Engineer: The target is a DUF2007 domain-containing protein from Gammaproteobacteria.

Target sequence: MALITIAKLHDMTLAQLVRMKFEIEDIPVHLGSEGFASLLGAETGFSALRIQVPEAFEARARAVFDELMAQIDSA

Starting nanobody: QVQLQESGGGLVQPGGSLRLSCAASGSMSDGPVPGWYRQAPGKQRELVAAISPKGFQLYADSVKGRFTISRDNAKNTVYLQMNSLKPEDTAVYYCTAYDPKLGKTYWGQGTQVTVSS

Predicted structure:
């Protein structure tokens, strides 16, 4: 089953929050890092993490992602 | 700016309990997302629990059912209740606050938790 990217995030804590929420919702999730910057511990805005899910889960994953973003957006 | 100060770490036997506290200098109720990370010797930091501004609680699988995150908005304090502790829970625990407006995580200084006979 092919993985698709539903979001690209630039903060490790936010990416971990998404992963934890997806695990609660039983959505398989993979955090893909961009380049060697993440492997070298670059935690600033040059690192990016892709939120990847199996294609079959795309609609559920996007809905859950949007719900989580709404819960953490204080504006 | 949010400043975070942890307390409540220590040495405990397997099966025991500890409660960590995190006092914040700024409001935690309508902005930053409070959480707890841990880092065991030789391992990367991992997020173990977080609580959304609207009260949703999130946990890593390794602590689900044993740890409970909570907050007291009147005291501007976040707690991590850790039950049924295992030697694998031994780590430095850091209180954190993710600020979604800045895309930045604030960190406390860390408190040591050791689970050992």

Analyst: All structures and outcomes here are computed predictions rather than measurements, so real binding may differ.

Engineer: The first trial swaps F to N at position 56 of the binder, numbering sequentially along the chain. This CDR2 ring rests against target K21 and Q71. Good idea or bad idea for predicted binding?

Analyst: Bad idea; predicted binding drops, and the variant has no reliable placement on the target. A small polar amide probably cannot replace the ring's broad contact with those long side chains.

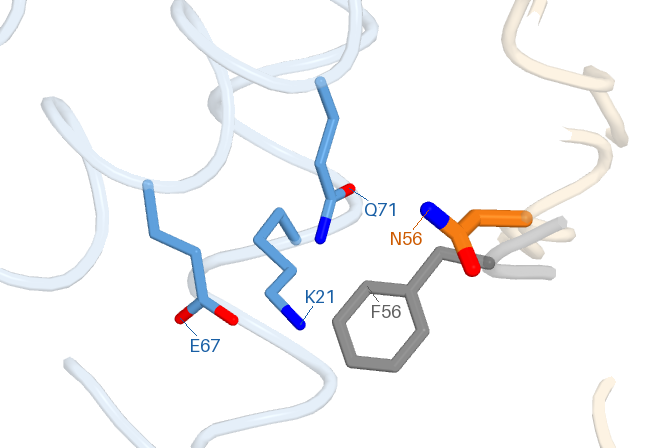
F to N at position 56, with the old side chain gray, the new one orange, and target K21, E67 and Q71 blue. Dashes in these pictures mark polar contacts in a single prediction; the description keeps to bonds found in a majority of the models.

Engineer: In CDR3, T105 hydrogen-bonds to target T13. Would T to N at position 105 likely compromise the binder's hold?

Analyst: Yes, the hold is expected to loosen, and the new contacts are uncertain. Asparagine can hydrogen-bond too, but its reach and geometry may not suit T13.

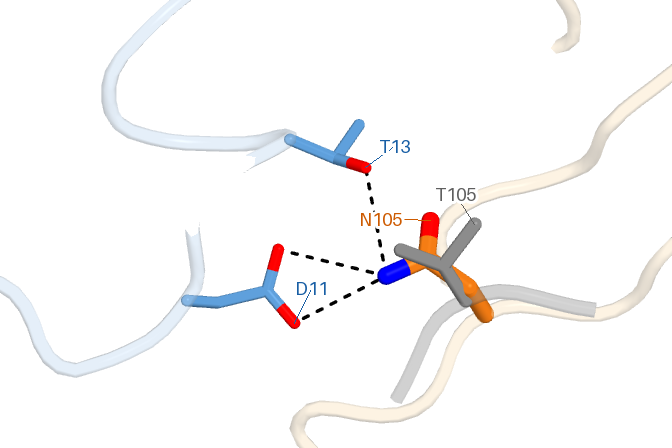
T to N at position 105, near target D11 and T13.

Engineer: Take D to V at position 30 with T to I at position 105. D30, in CDR1, grazes target S74, while T105 has its bond to T13. Does the pair strengthen or weaken the modelled complex?

Analyst: It weakens it, leaving no dependable pose. Isoleucine keeps threonine's branching but lacks its hydroxyl, which could matter, though either swap may be responsible.

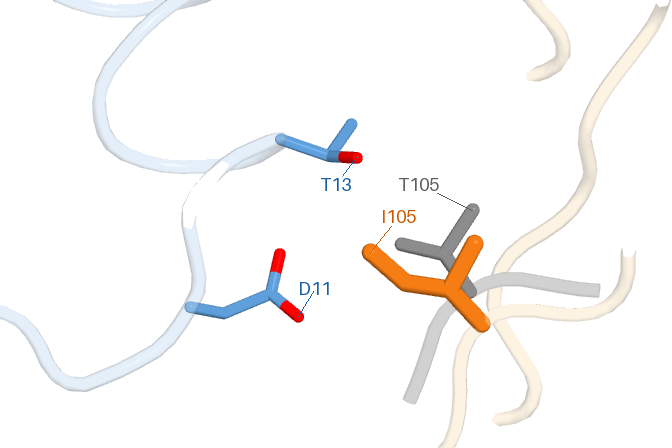
T to I at position 105, overlaid on the earlier pose beside target D11 and T13.

Engineer: Describe how D to S at position 30 alone, at that glancing contact with target S74, compares with the current lead.

Analyst: It is predicted to bind more weakly than the lead, still the starting design. Its placement is unclear, and so faint an original contact does not explain the loss.

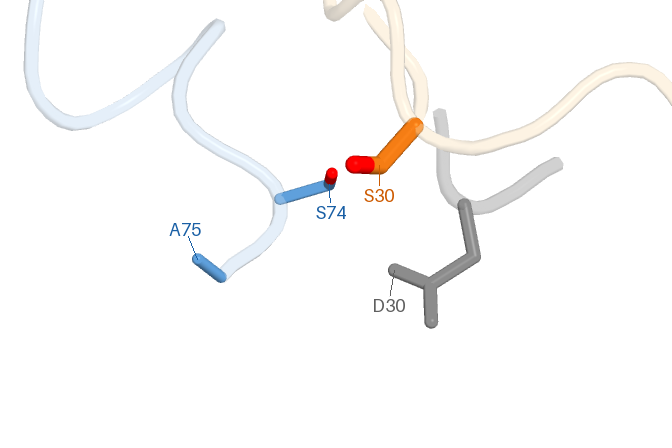
D to S at position 30, overlaid on the earlier pose near target S74 and A75.

Engineer: Now F to N at position 56 comes with P to Y at position 100. F56 lies against target K21 and Q71, and P100 in CDR3 just brushes target I72. Good idea or bad?

Analyst: Bad idea; computed binding falls, with no trustworthy contacts to read. The position 56 swap is already unfavorable alone, and the tyrosine fails to rescue it.

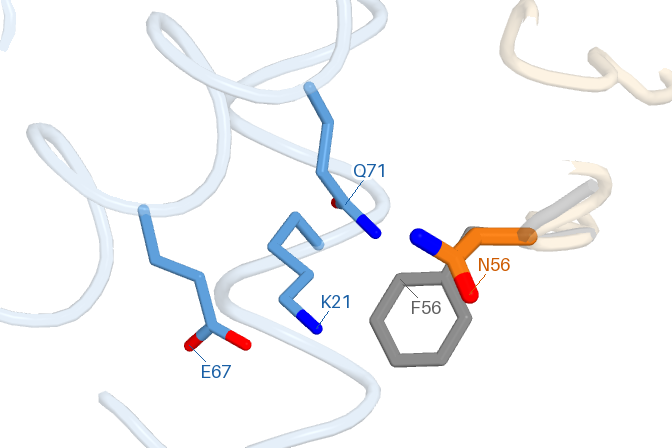
F to N at position 56, superimposed on the earlier pose with target K21, E67 and Q71.

Engineer: L58 in CDR2 nestles against target L17, M20 and K21. Would L to I at position 58 likely compromise the hold?

Analyst: Yes, the prediction is a weaker hold with an unsettled pose. Isoleucine is similarly hydrophobic but branches nearer the backbone, so shape probably matters on this helix.

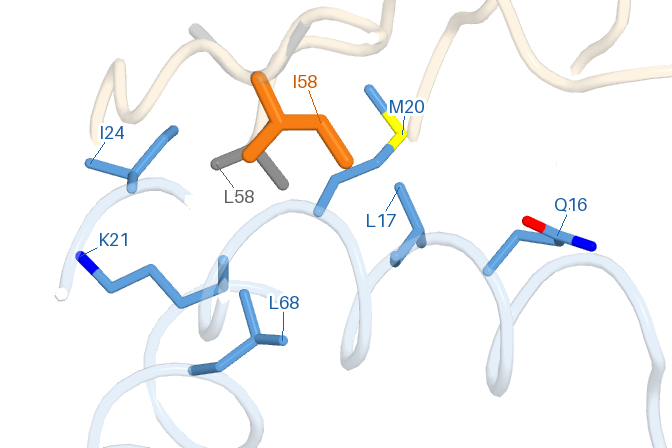
L to I at position 58, overlaid on the earlier pose by target L17, M20 and K21.

Engineer: Next are P to R at position 32 and S to R at position 52. P32 in CDR1 has no lasting target contact, and S52 in CDR2 skims target Q71 and I72. Do they strengthen or weaken the complex?

Analyst: They strengthen the predicted complex, and both carry forward into the current lead. R52 hydrogen-bonds to the backbone of Q71 and I72 and leans on I72, while R32 finds no steady partner. Binder F56 gains target L68 and I72, and binder D61 meets target E23, though binder V33 loses I72. The longer reach at position 52 plausibly helps, but the swaps are not separated.

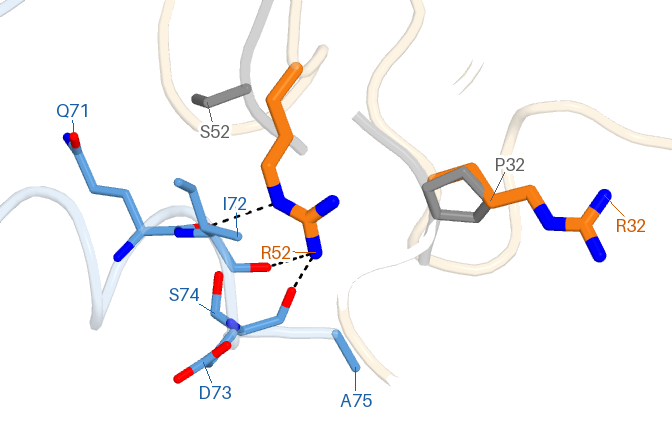
S to R at position 52 and P to R at position 32, with target Q71 through A75.

Engineer: Describe how K to S at position 54 plus T to Q at position 105 compares with that lead. K54 in CDR2 has no consistent partner, and T105 bonds to target T13.

Analyst: It is expected to bind far more weakly, and cannot be placed with confidence. Glutamine may be too long to preserve the T13 bond, although position 54 could contribute.

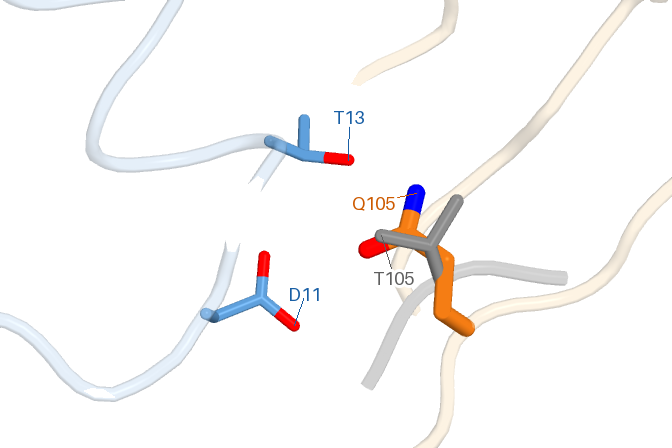
T to Q at position 105, superimposed on the earlier pose near target D11 and T13.

Engineer: How about Y to F at position 59 with T to Y at position 105? Y59 in CDR2 lightly touches target M20, and T105 pairs with target T13. Good idea or bad?

Analyst: Bad idea; predicted binding drops sharply, and no clear pose emerges. A bulky ring may not fit beside T13, but this pair alone cannot assign the blame.

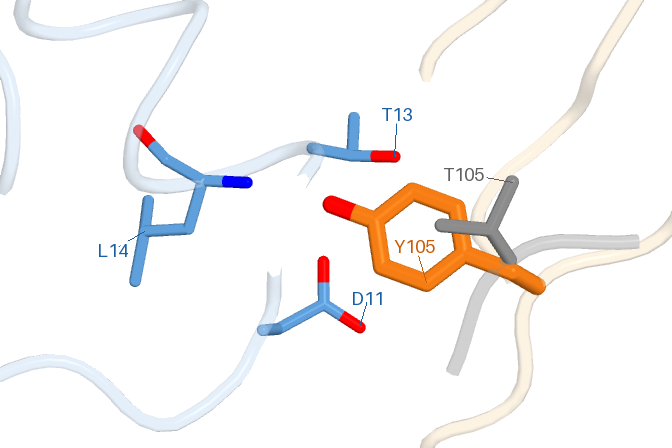
T to Y at position 105, overlaid on the earlier pose with target D11, T13 and L14.

Engineer: Would T to K at position 105 alone, replacing the partner of target T13, likely compromise the hold?

Analyst: Yes, severely, in the prediction, and the contacts become uncertain. Target D11 offers an opposite charge nearby, yet a long, flexible lysine apparently cannot stand in for the compact threonine.

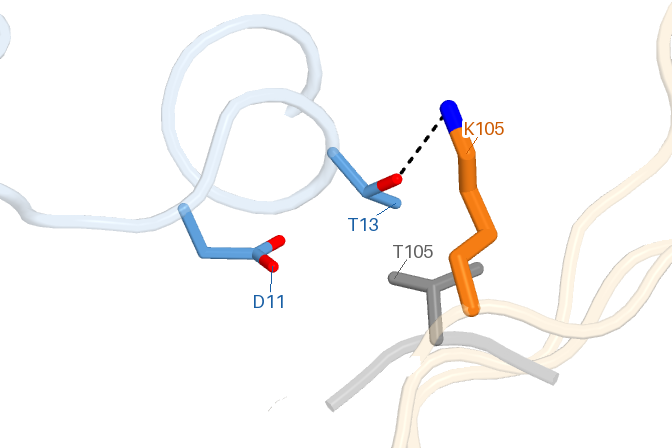
T to K at position 105, beside target D11 and T13.

Engineer: Consider R to M at position 52 with T to H at position 105. The old residues hydrogen-bond to the target's Q71 and I72 backbone and to T13, respectively. Stronger complex or weaker?

Analyst: Much weaker, as modelled, with no convincing arrangement. Earlier losses at position 105 make histidine a suspect, so this says little about methionine itself.

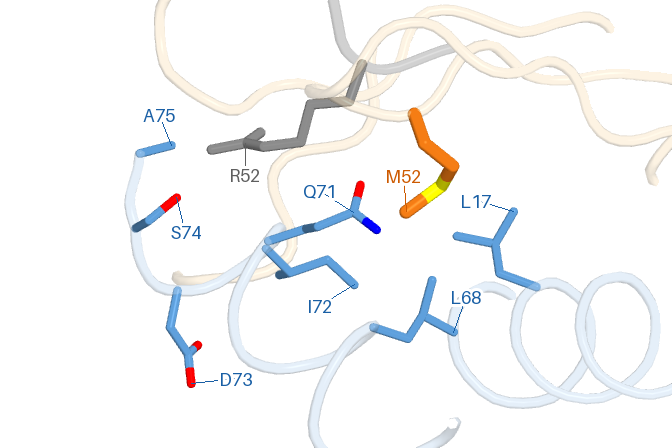
R to M at position 52, among target L17, L68, Q71 and I72.

Engineer: A50 in CDR2 only just reaches target L17 and M20. Describe how A to V at position 50 compares with the current lead.

Analyst: It is predicted to bind more weakly. V50 does press against L17, but binder F56 loses target I72 and binder D61 loses its packing against target E23. The added bulk may shift neighboring contacts out of place.

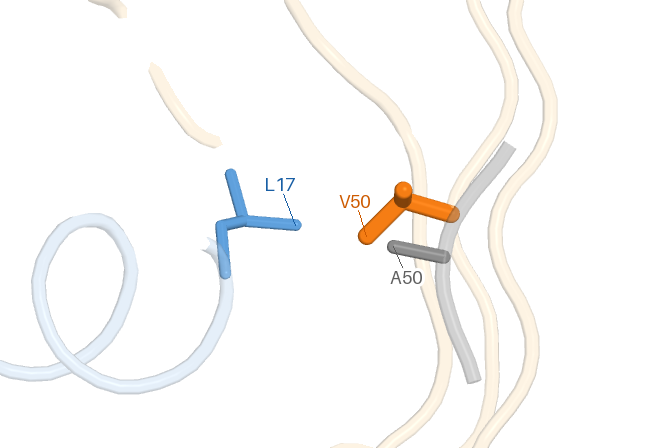
A to V at position 50, next to target L17.

Engineer: In the current lead, L58 sits against target M20 and K21. L to F at position 58: good idea or bad?

Analyst: Bad idea; computed binding falls steeply, without a reliable pose. The rigid ring may crowd the helix, suggesting again that hydrophobicity alone is not enough here.

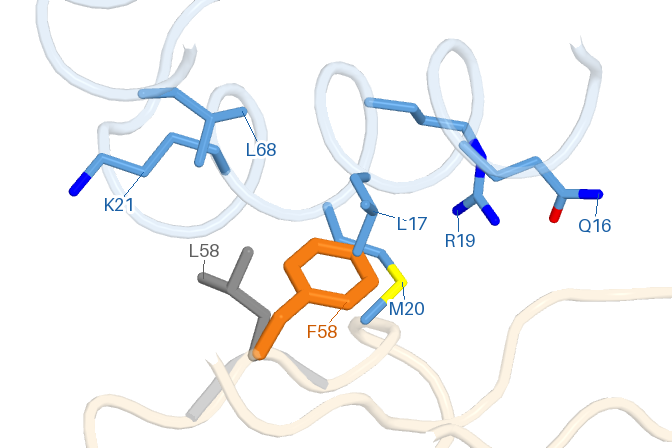
L to F at position 58, superimposed on the earlier pose by target L17, M20 and K21.

Engineer: Would R to Y at position 52 with L to Y at position 58 likely compromise the hold? R52 engages target Q71 and I72, and L58 meets target M20 and K21.

Analyst: Yes, a far weaker hold is expected, and neither ring can be located confidently. Tyrosine may fit position 58 as poorly as phenylalanine seems to, but its effect cannot be separated from the other swap.

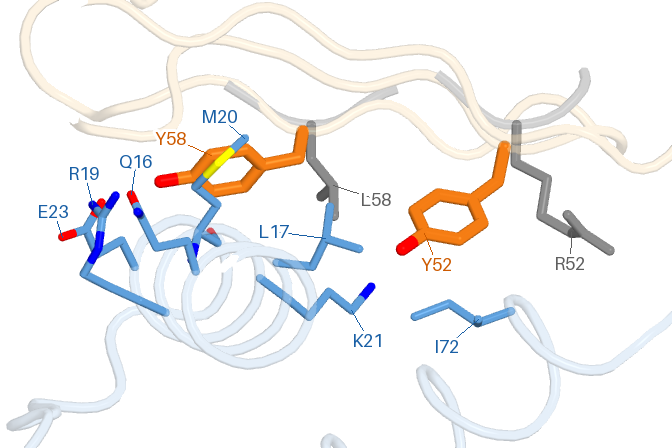
R to Y at position 52 and L to Y at position 58, overlaid on the earlier pose with target L17, M20, K21 and I72.

Engineer: Does Y to L at position 59, where the ring grazes target M20, strengthen or weaken the complex?

Analyst: Neither; predicted binding is about the same, and the swap is not kept. L59 brushes target M20 and I24, and binder R45 gains a backbone hydrogen bond with target Q16. Position 59 seems peripheral enough to tolerate the change.

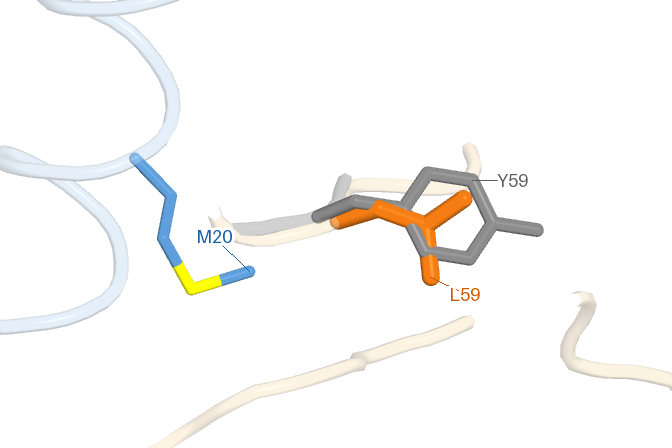
Y to L at position 59, near target M20.

Engineer: Describe how T to Y at position 105 by itself, at the bond to target T13, compares with the current lead.

Analyst: Its modelled binding is far weaker, with the pose unresolved. The tyrosine is therefore enough for a large loss without any change at position 59. Its hydroxyl probably sits too far out to replace threonine's.

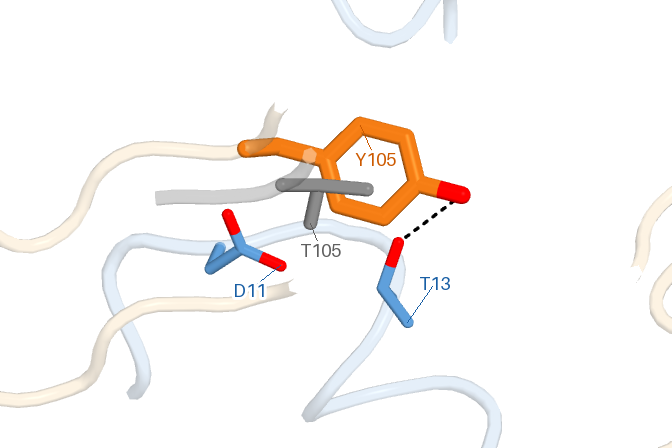
T to Y at position 105, alongside target D11 and T13.

Engineer: Next, K to L at position 54 and P to Y at position 100. K54 has no stable contact, while P100 now rests on target I72. Good idea or bad?

Analyst: Bad idea; expected binding drops a long way, and the new contacts cannot be trusted. Losing proline could reshape CDR3, or the ring could crowd I72, but neither swap is isolated.

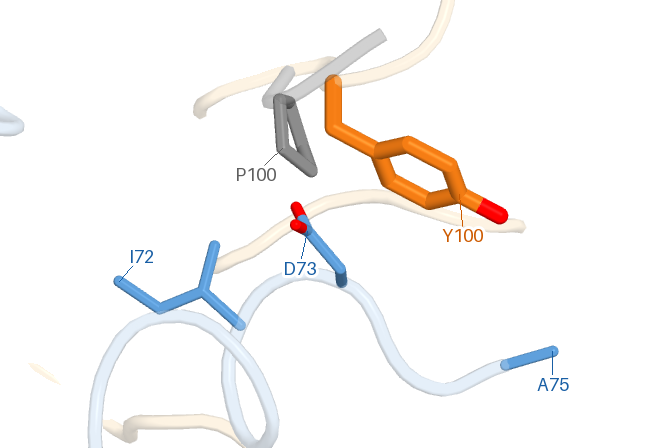
P to Y at position 100, superimposed on the earlier pose near target I72, D73 and A75.

Engineer: Y98 in CDR3 lies across target D11, T13 and L14. Would Y to W at position 98 likely compromise the hold?

Analyst: Unlikely; the hold is predicted to tighten, and this becomes the current lead. W98 keeps those contacts, hydrogen-bonds to D11 and reaches target L17 and I72. Binder W107 also gains target M12. In exchange, binder Y37 loses its bond to the T13 backbone, and binder F56 leaves target L68 and Q71. The larger indole probably pays off by bridging two helices while offering an NH to D11.

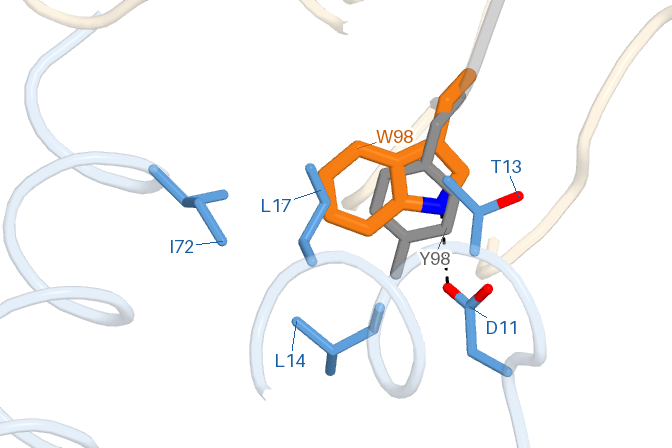
Y to W at position 98, with target D11, T13, L14, L17 and I72.

Engineer: R52 now lies against target I72 and hydrogen-bonds to its backbone. Does R to L at position 52 strengthen or weaken the complex?

Analyst: It strengthens the computed complex and joins the current lead. L52 gives up that bond and settles against target L17 and Q71. Binder P53 gains target I72 and A75, and binder R45 forms a backbone hydrogen bond with target Q16, while binder F56 loses I72. With W98 present, compact nonpolar packing seems worth more than arginine's bond.

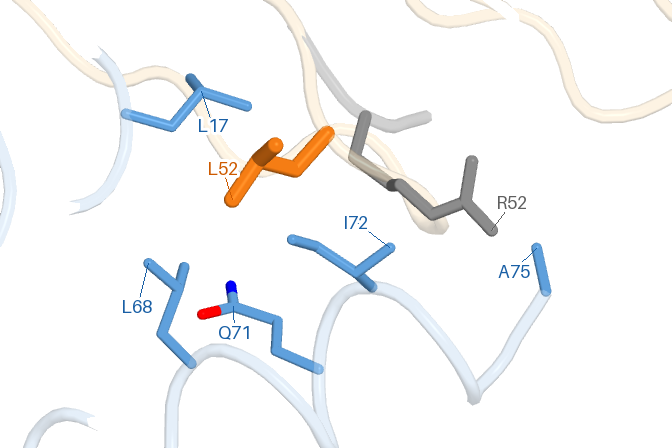
R to L at position 52, among target L17, L68, Q71, I72 and A75.

Engineer: Which design comes out best overall?

Analyst: The one carrying P to R at position 32, S to L at position 52 by way of arginine, and Y to W at position 98. It is predicted to bind far better than the start, with moderate confidence in the interface.

Final sequence: QVQLQESGGGLVQPGGSLRLSCAASGSMSDGRVPGWYRQAPGKQRELVAAILPKGFQLYADSVKGRFTISRDNAKNTVYLQMNSLKPEDTAVYYCTAWDPKLGKTYWGQGTQVTVSS

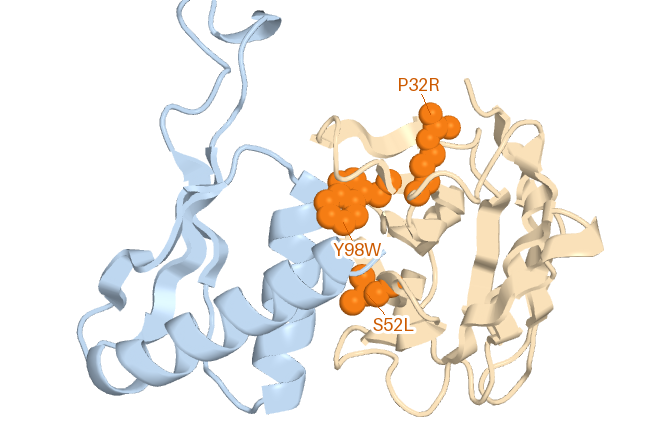
The whole final complex, with the target pale blue, the binder pale orange and side chains that differ from the start as orange spheres.

Engineer: What does this target want from a binder?

Analyst: The predictions favor well-fitted nonpolar packing over target L14, L17, M20 and I72, with hydrogen bonds to D11, T13 and Q16. On the binder, that means a large indole at position 98, an aliphatic leucine at 52 and a short, hydroxyl-bearing threonine at 105. P53, the aromatic F56 and P100 cover the target from Q71 to A75. The framework contributes through Y37, R45, L47 and W107, and through D61, although that lies near the like charge of target E23.

They also favor keeping L58, A50 and D30, even though these are not among the final design's main contacts. R32 has no demonstrated benefit of its own, and position 59 tolerates leucine. The changes to avoid are replacing T105, putting a small polar residue at 56, altering the branching or adding a ring at 58, and adding bulk at 50.